User: The target is cyclic pyranopterin monophosphate synthase.

Target sequence: MPPRLTHLDDHGACRMVDVGGKEPTARRAVATAVVRMASETLGLIRSGDAAKGDVLSAARLAGVMAAKKTADLIPLCHPLGLDAVQVDFHFQEPDALTIEACASVHARTGVEMEAMTAAAISALTVYDMVKAVDRGVVIEHVRLEAKSGGRSGDWRRDHAD

Starting minibinder: MITLEEVIDDLAEKFTSGNFDKKAAEEIAKQFKEVGKNLSASQRDLVLRILQKLASNPDFSKEAREELLEFVEYFRKEMDKEQ

A model of the two together, with the target as the first chain:
């Protein structure tokens, strides 16, 4: 039987997930975004003058700020007091930047949406900062890579794809 | 020597910890002041945009936002002196 969306009841109506019966636990989620660009553009981020550090640092800040605002953006997410948000970058030569966002909390619900929001807004910030030199930048995906904690247990993306 | 990257990364950590009072605003302003003499024009523009965004961020207390606005005016004046 395929899994059902957690924000729908048995009648398909959209509603908030009821977490009132769960104990607060340590919850962690990791999400990534991939930003594809011209190889010259990636080179400017990697080895450019002040712009290299400024692009990634600005994207990191934007992602962290966005993670804390996820409930303002996603109507059925609960407000959460996050314990940590980290955004890291991996150069995928010759033409991509992978953004990895990790969020953690001690709470009754998971942080998958916070991690994904951080990755997404970091990716948009990279786009915004390089768009003057590369209009062809593409955010190829934003996806969950792993989660841990909660009643449903751990999940990790199968890297065979 | 403190770099712009280090200041922005420390700011991101402050957002994680939730420290948004006047003291945090003063620390942020001090860090940006320390790096300010060594910034390029594009870096100074980035700093100004960051500070303005923070000064309008409701997660900061009213007193913290006022502190940041005062520093925005200081920083803008320093940019004008270097033209």
């Amino acid at each position: 039987m395929p899994p059902r969306l957690t924000h729908l009841d048995d009648h398909g109506a959209c509603r908030m997930v009821d977490v009132g019966g769960k104990e607060p636990t340590a919850r962690r989620a990791v999400a990534t975004a991939v930003v594809r660009m011209a190889s010259e553009t990636l080179g400017l981020i990697r080895s450019g003058d002040a712009a290299k550090g400024d692009v990634l640092s600005a994207a990191r800040l934007a992602g962290v700020m966005a993670a804390k605002k996820t409930a303002d953006l996603i109507p059925l997410c609960h407000p959460l007091g996050l314990d940590a948000v980290q955004v890291d970058f991996h150069f995928q030569e010759p033409d991509a930047l992978t953004i990895e966002a990790c969020a953690s909390v001690h709470a009754r619900t998971g942080v998958e949406m916070e991690a994904m929001t951080a990755a997404a807004i970091s990716a948009l910030t990279v786009y915004d900062m390089v768009k003057a030199v590369d209009r062809g930048v593409v955010i190829e995906h934003v996806r969950l890579e792993a989660k841990s904690g909660g009643r449903s247990g751990d999940w990790r993306r199968d890297h065979a794809d | 020597m403190i770099t712009l990257e280090e200041v922005i990364d420390d700011l991101a950590e402050k957002f994680t910890s939730g420290n948004f009072d006047k003291k945090a605003a003063e620390e942020i302003a001090k860090q940006f002041k320390e790096v300010g003499k060594n910034l390029s024009a594009s870096q100074r523009d980035l700093v100004l945009r960051i500070l303005q965004k923070l000064a309008s961020n409701p997660d900061f207390s009213k007193e913290a936002r006022e502190e940041l606005l005062e520093f925005v005016e200081y920083f803008r004046k320093e940019m004008d002196k270097e033209q």

Advisor: Every structure and outcome here is a computed prediction, with no experimental confirmation.

User: What does the binder edit Thr16→Ser do?

Advisor: Thr16, in helix 1, rests against target Ala84. With serine, the modelled interaction gets weaker. Ser16 hydrogen-bonds to the backbone of target Val85, and binder Leu54 meets target Met65, but these gains may not repay the lost packing on Ala84.

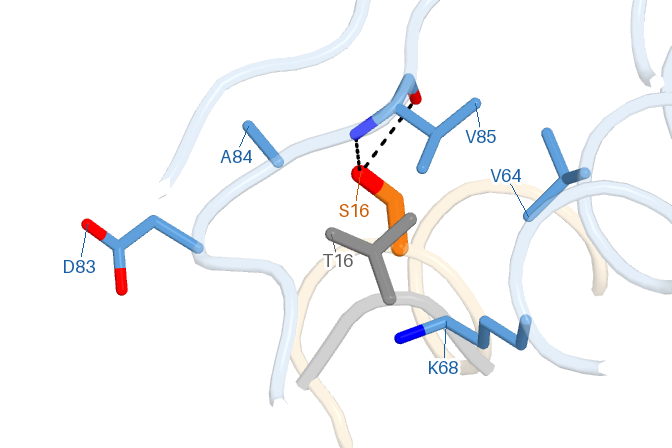
Thr16→Ser, with the old side chain gray, the new one orange, and target residues including Ala84 and Val85 blue. In every panel, a dashed line is a polar contact in that particular model; the text goes by what most predictions agree on, which may be fewer bonds.

User: And Leu4→Ser/Glu5→Leu/Asp9→Asn?

Advisor: In helix 1, Leu4 lies against target Asp54, Glu5 grazes target Gly53 and Ser57, and Asp9 forms a salt bridge with target Arg60. The variant is far less likely to bind, by the model, and has no reliable placement. Losing both packing and a charge pair could explain this, though no edit is isolated.

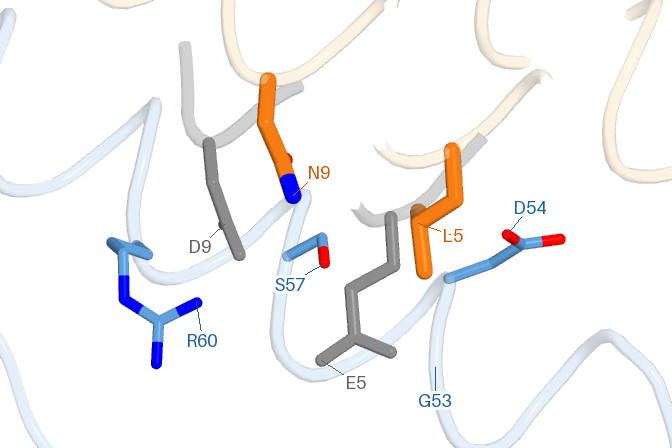
Glu5→Leu/Asp9→Asn overlaid on the earlier pose, near target Asp54, Ser57 and Arg60.

User: What about Glu5→Phe/Leu46→Lys/Lys53→Ile?

Advisor: Glu5 skims target Gly53 and Ser57. In helix 3, Leu46 contacts target Asp54 and Met129, while Lys53 has no steady partner. The combination is predicted to be very damaging. No dependable pose emerges, so contacts cannot show which edit is responsible.

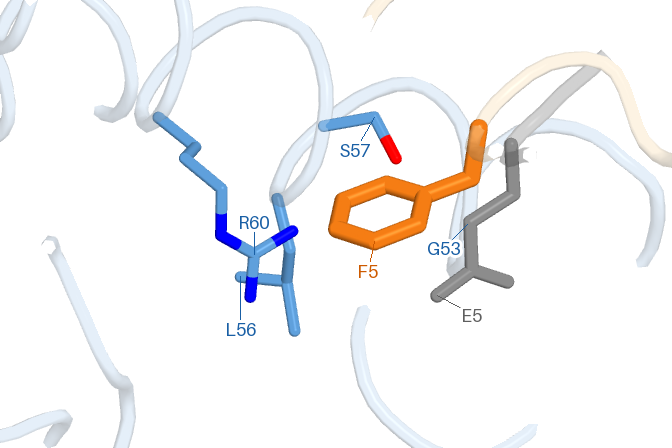
Glu5→Phe overlaid on the earlier pose, near target Gly53, Ser57 and Arg60.

User: How does Leu4→Ile fare?

Advisor: Leu4 sits against Asp54 in a target loop. This variant comes out far behind in the prediction, with no clear binding position. Isoleucine is equally hydrophobic but branches nearer the backbone, which may suit the helix or the local fit less well.

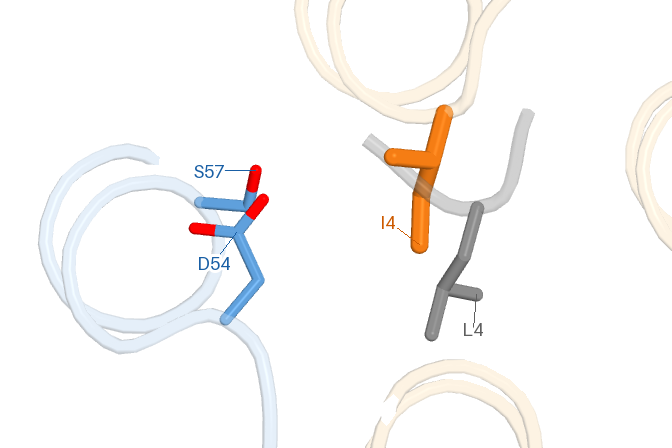
Leu4→Ile beside target Asp54 and Ser57.

User: What happens with Glu5→Ser/Thr16→Ser/Leu51→Ala?

Advisor: Glu5 brushes target Gly53 and Ser57, Thr16 touches target Ala84, and Leu51 in helix 3 has no lasting target contact. The modelled interaction gets much stronger, and this variant replaces the start as the best design so far.

Ser5 hydrogen-bonds with target Gly53, Asp54 and Ser57, and binder Asp9 gains a bond to that same Ser57. Ser16 bonds to the backbone of target Val85, while Ala51 stays out of contact. A small polar residue at position 5 may let helix 1 settle closer, but the credit belongs to the combination.

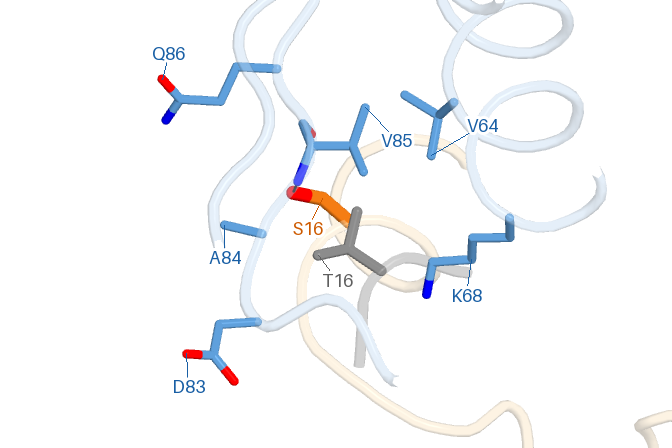
Thr16→Ser near target Lys68, Ala84 and Val85.

User: On that design, what does Phe15→Asp do?

Advisor: Phe15, in helix 1, lies over target Leu61 and Met65, and its backbone hydrogen-bonds to target Lys68. By the model, binding becomes much less likely. Asp15 keeps that bond, touches target Val64 and forms a salt bridge with Lys68. Other new contacts include binder Arg49 with target Asp128 and binder Asn57 with target Lys69. The cost of stripping water from a charge beside a hydrophobic patch probably outweighs them.

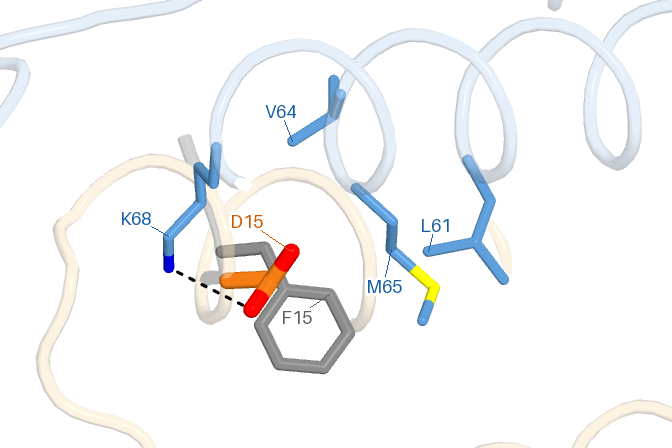
Phe15→Asp among target Leu61, Val64, Met65 and Lys68.

User: What about the reversal Ser16→Thr?

Advisor: Ser16 bonds to the backbone of target Val85. Restoring threonine weakens the modelled interaction. Thr16 keeps the bond and regains packing against target Ala84, so the contacts do not explain the loss. Since serine alone falls behind in the starting design, the preference seems to depend on the accompanying edits.

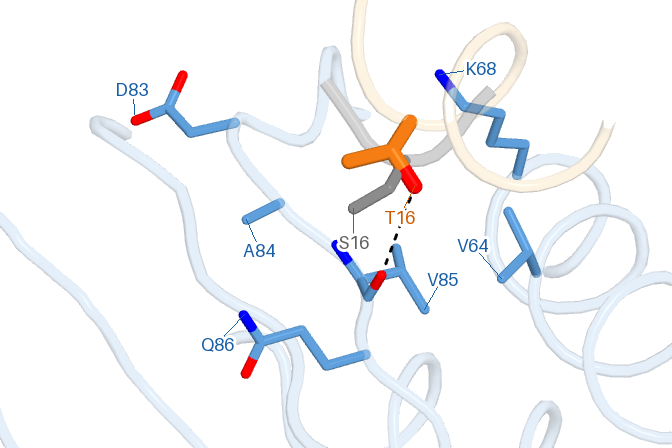
Ser16→Thr near target Lys68, Ala84 and Val85.

User: And Leu46→Arg?

Advisor: In the best design so far, Leu46 leans on target Asp54. The edit is predicted to be damaging. Arg46 forms a salt bridge with Asp54, touches target Met129 and bonds to the backbone of target Ala51, but also approaches the positive target Lys52. Binder Leu4, Ser5 and Gln43 each lose a contact with Asp54, suggesting that arginine displaces useful partners as well as adding repulsion.

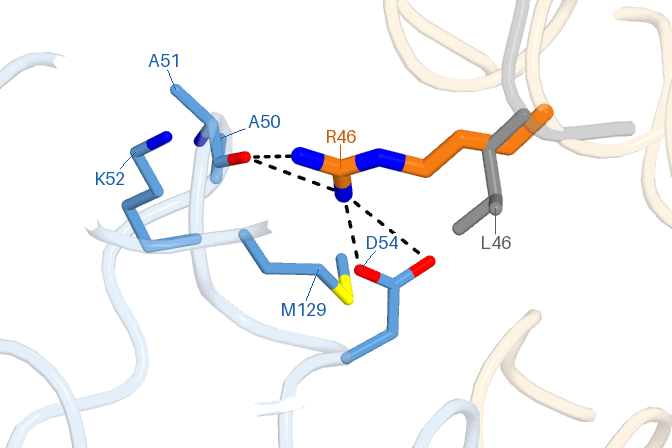
Leu46→Arg with target Ala51, Lys52, Asp54 and Met129.

User: How about Ser5→Thr/Gly18→Trp/Ile50→Glu?

Advisor: Ser5 bonds with target Gly53, Asp54 and Ser57, the loop residue Gly18 grazes target Lys68, and Ile50 in helix 3 presses on target Leu61. The prediction puts this variant far behind, without a trustworthy pose. A charge against Leu61 is one plausible cause, and added bulk at the other two positions is another.

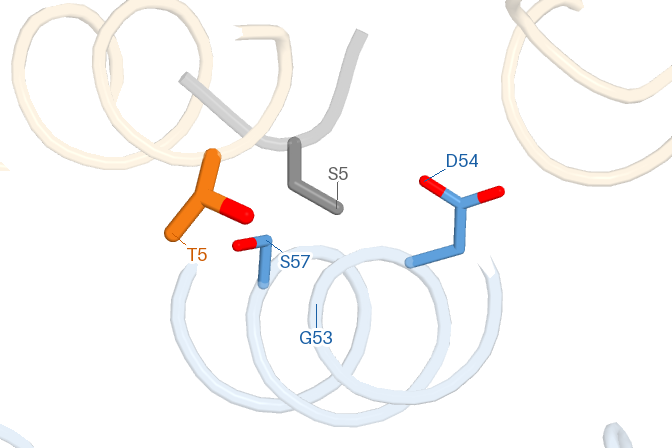
Ser5→Thr beside target Gly53, Asp54 and Ser57.

User: What comes of Ser42→Pro/Ile50→Ala/Leu54→Pro?

Advisor: Along helix 3, Ser42 just reaches target Ala51, Ile50 meets target Leu61, and Leu54 meets target Met65. The modelled interaction gets far weaker, and the binder's placement is uncertain. Prolines may distort the helix and alanine offers less hydrophobic surface, but these effects cannot be separated.

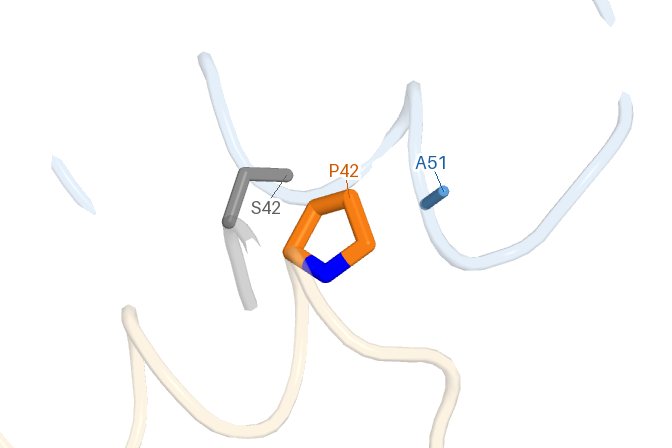
Ser42→Pro near target Ala51.

User: What does Phe15→Val do?

Advisor: Phe15 covers target Leu61 and Met65, with a backbone bond to target Lys68. Valine is predicted to be advantageous and is carried forward in the best design so far. Val15 keeps the bond and nestles against target Val64 and Lys68, while binder Asn57 gains a hydrogen bond to target Lys69. The aspartate variant makes these contacts too, so the benefit probably comes from being both compact and nonpolar.

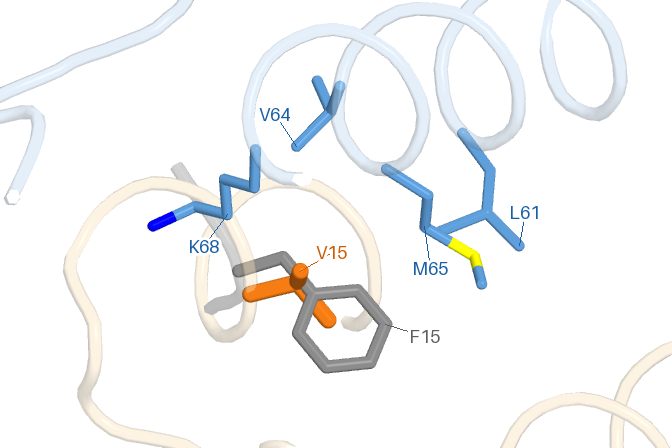
Phe15→Val among target Leu61, Val64, Met65 and Lys68.

User: And Glu34→Gln?

Advisor: Glu34, in helix 2, has no steady target contact. The edit is predicted to be tolerated, with about the same outcome, and is not kept. Gln34 also finds no partner, which likely explains why removing the charge matters little.

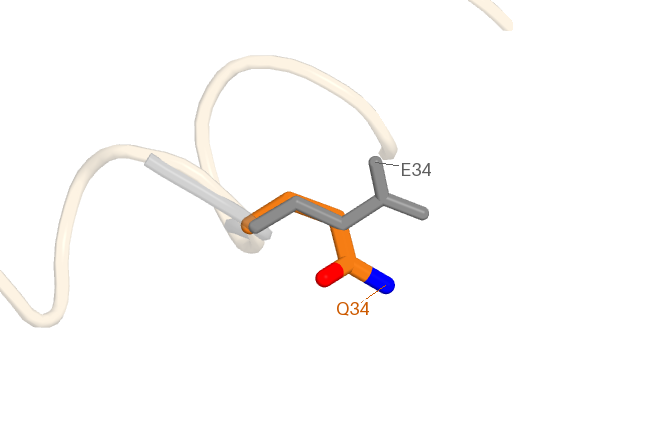
Glu34→Gln, with no target residue close enough to draw.

User: What about Asp9→Gln/Leu11→Arg/Ser42→Glu?

Advisor: Asp9 bonds to target Ser57 and pairs with target Arg60, Leu11 in helix 1 rests on target Leu61, and Ser42 skims target Ala51. This variant is much less likely to bind, by the model, and finds no convincing pose. It removes a salt bridge and puts a charge at a hydrophobic contact. Either could contribute, as could Glu42.

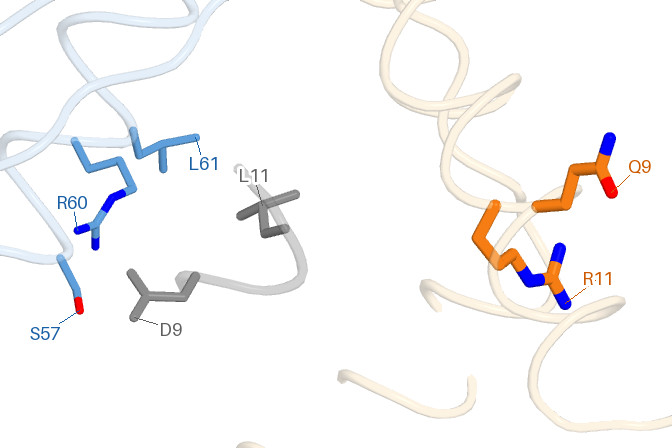
Asp9→Gln/Leu11→Arg overlaid on the earlier pose, near target Ser57, Arg60 and Leu61.

User: How does Leu69→Lys fare?

Advisor: Binder Leu69, in helix 4, makes no lasting contact with the target. The variant comes out about level in the prediction, so leucine stays. The new lysine does not engage the target either. Binder Ser5 gains a backbone hydrogen bond to target Asp54, without evident benefit.

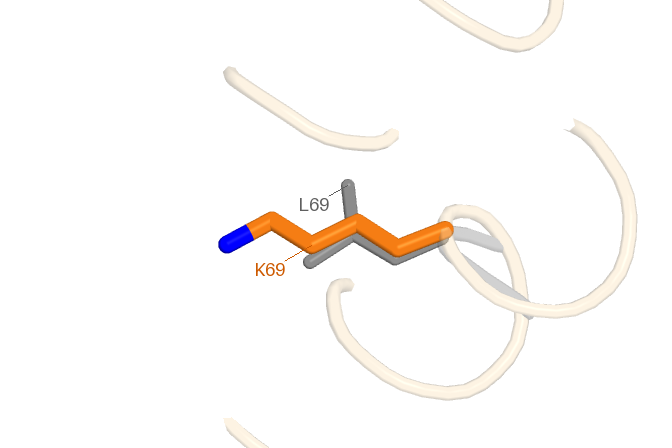
Leu69→Lys, with no target residue near enough to show.

User: And Ser17→Ala?

Advisor: Ser17, in helix 1, lightly touches target Asp83. The modelled interaction is essentially unchanged, and the edit is not adopted. Ala17 has no steady target contact, suggesting that the original touch contributes little.

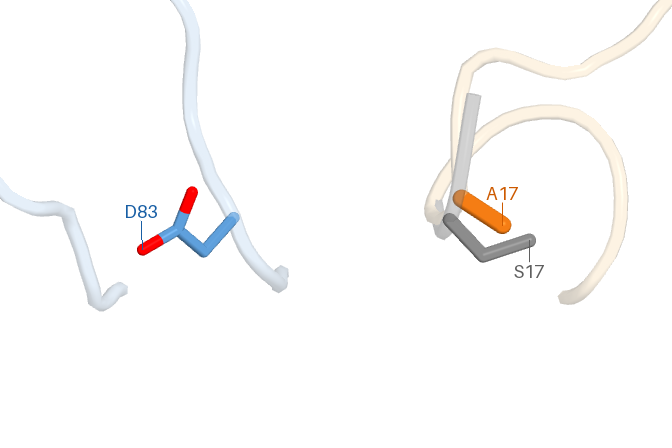
Ser17→Ala near target Asp83.

User: Which design is best overall?

Advisor: The one carrying Glu5→Ser/Phe15→Val/Thr16→Ser/Leu51→Ala. It comes out far ahead of the start in the prediction, with a confidently modelled interface.

Final sequence: MITLSEVIDDLAEKVSSGNFDKKAAEEIAKQFKEVGKNLSASQRDLVLRIAQKLASNPDFSKEAREELLEFVEYFRKEMDKEQ

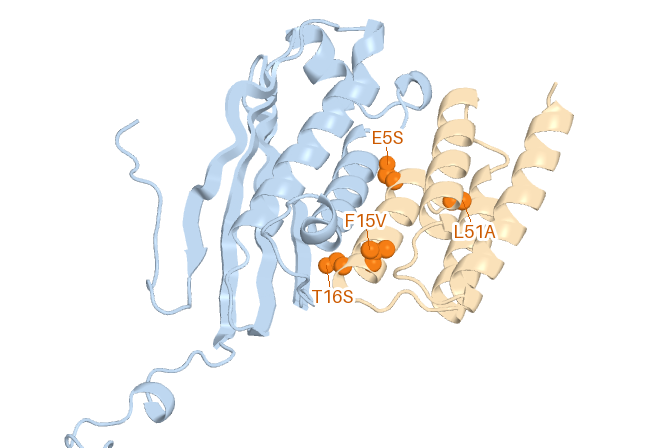
The final complex, with the target pale blue, the binder pale orange, and side chains that differ from the start as orange spheres.

User: What does this target want from a binder?

Advisor: The predictions favor a nonpolar face on helices 1 and 3, set against the target helix bearing Leu61, Val64 and Met65. Binder Ile8, Leu11, Ala12 and Ile50 surround target Leu61, while binder Lys53 and Leu54 lie against target Met65. At position 15, compact valine is preferred to phenylalanine, and aspartate is strongly disfavored. Leucine is favored over isoleucine at position 4, beside target Asp54, and over arginine at position 46, beside target Met129.

Around that face, the favored design uses short polar side chains. Binder Ser5 bonds with target Asp54 and Ser57, binder Asp9 pairs with target Arg60, and binder Ser16 reaches the backbone of target Val85, although serine is preferred there only alongside the edits at positions 5 and 51. Binder Asn57 and Asp59 engage target Lys69 from a loop.

The predictions argue against adding charge at positions 15 and 46, even where it creates a salt bridge. Charges facing target Leu61 and prolines in helix 3 also look risky, though that evidence comes only from combined edits. The edits tried at binder positions 17, 34 and 69, at or beyond the edge of the interface, make little predicted difference.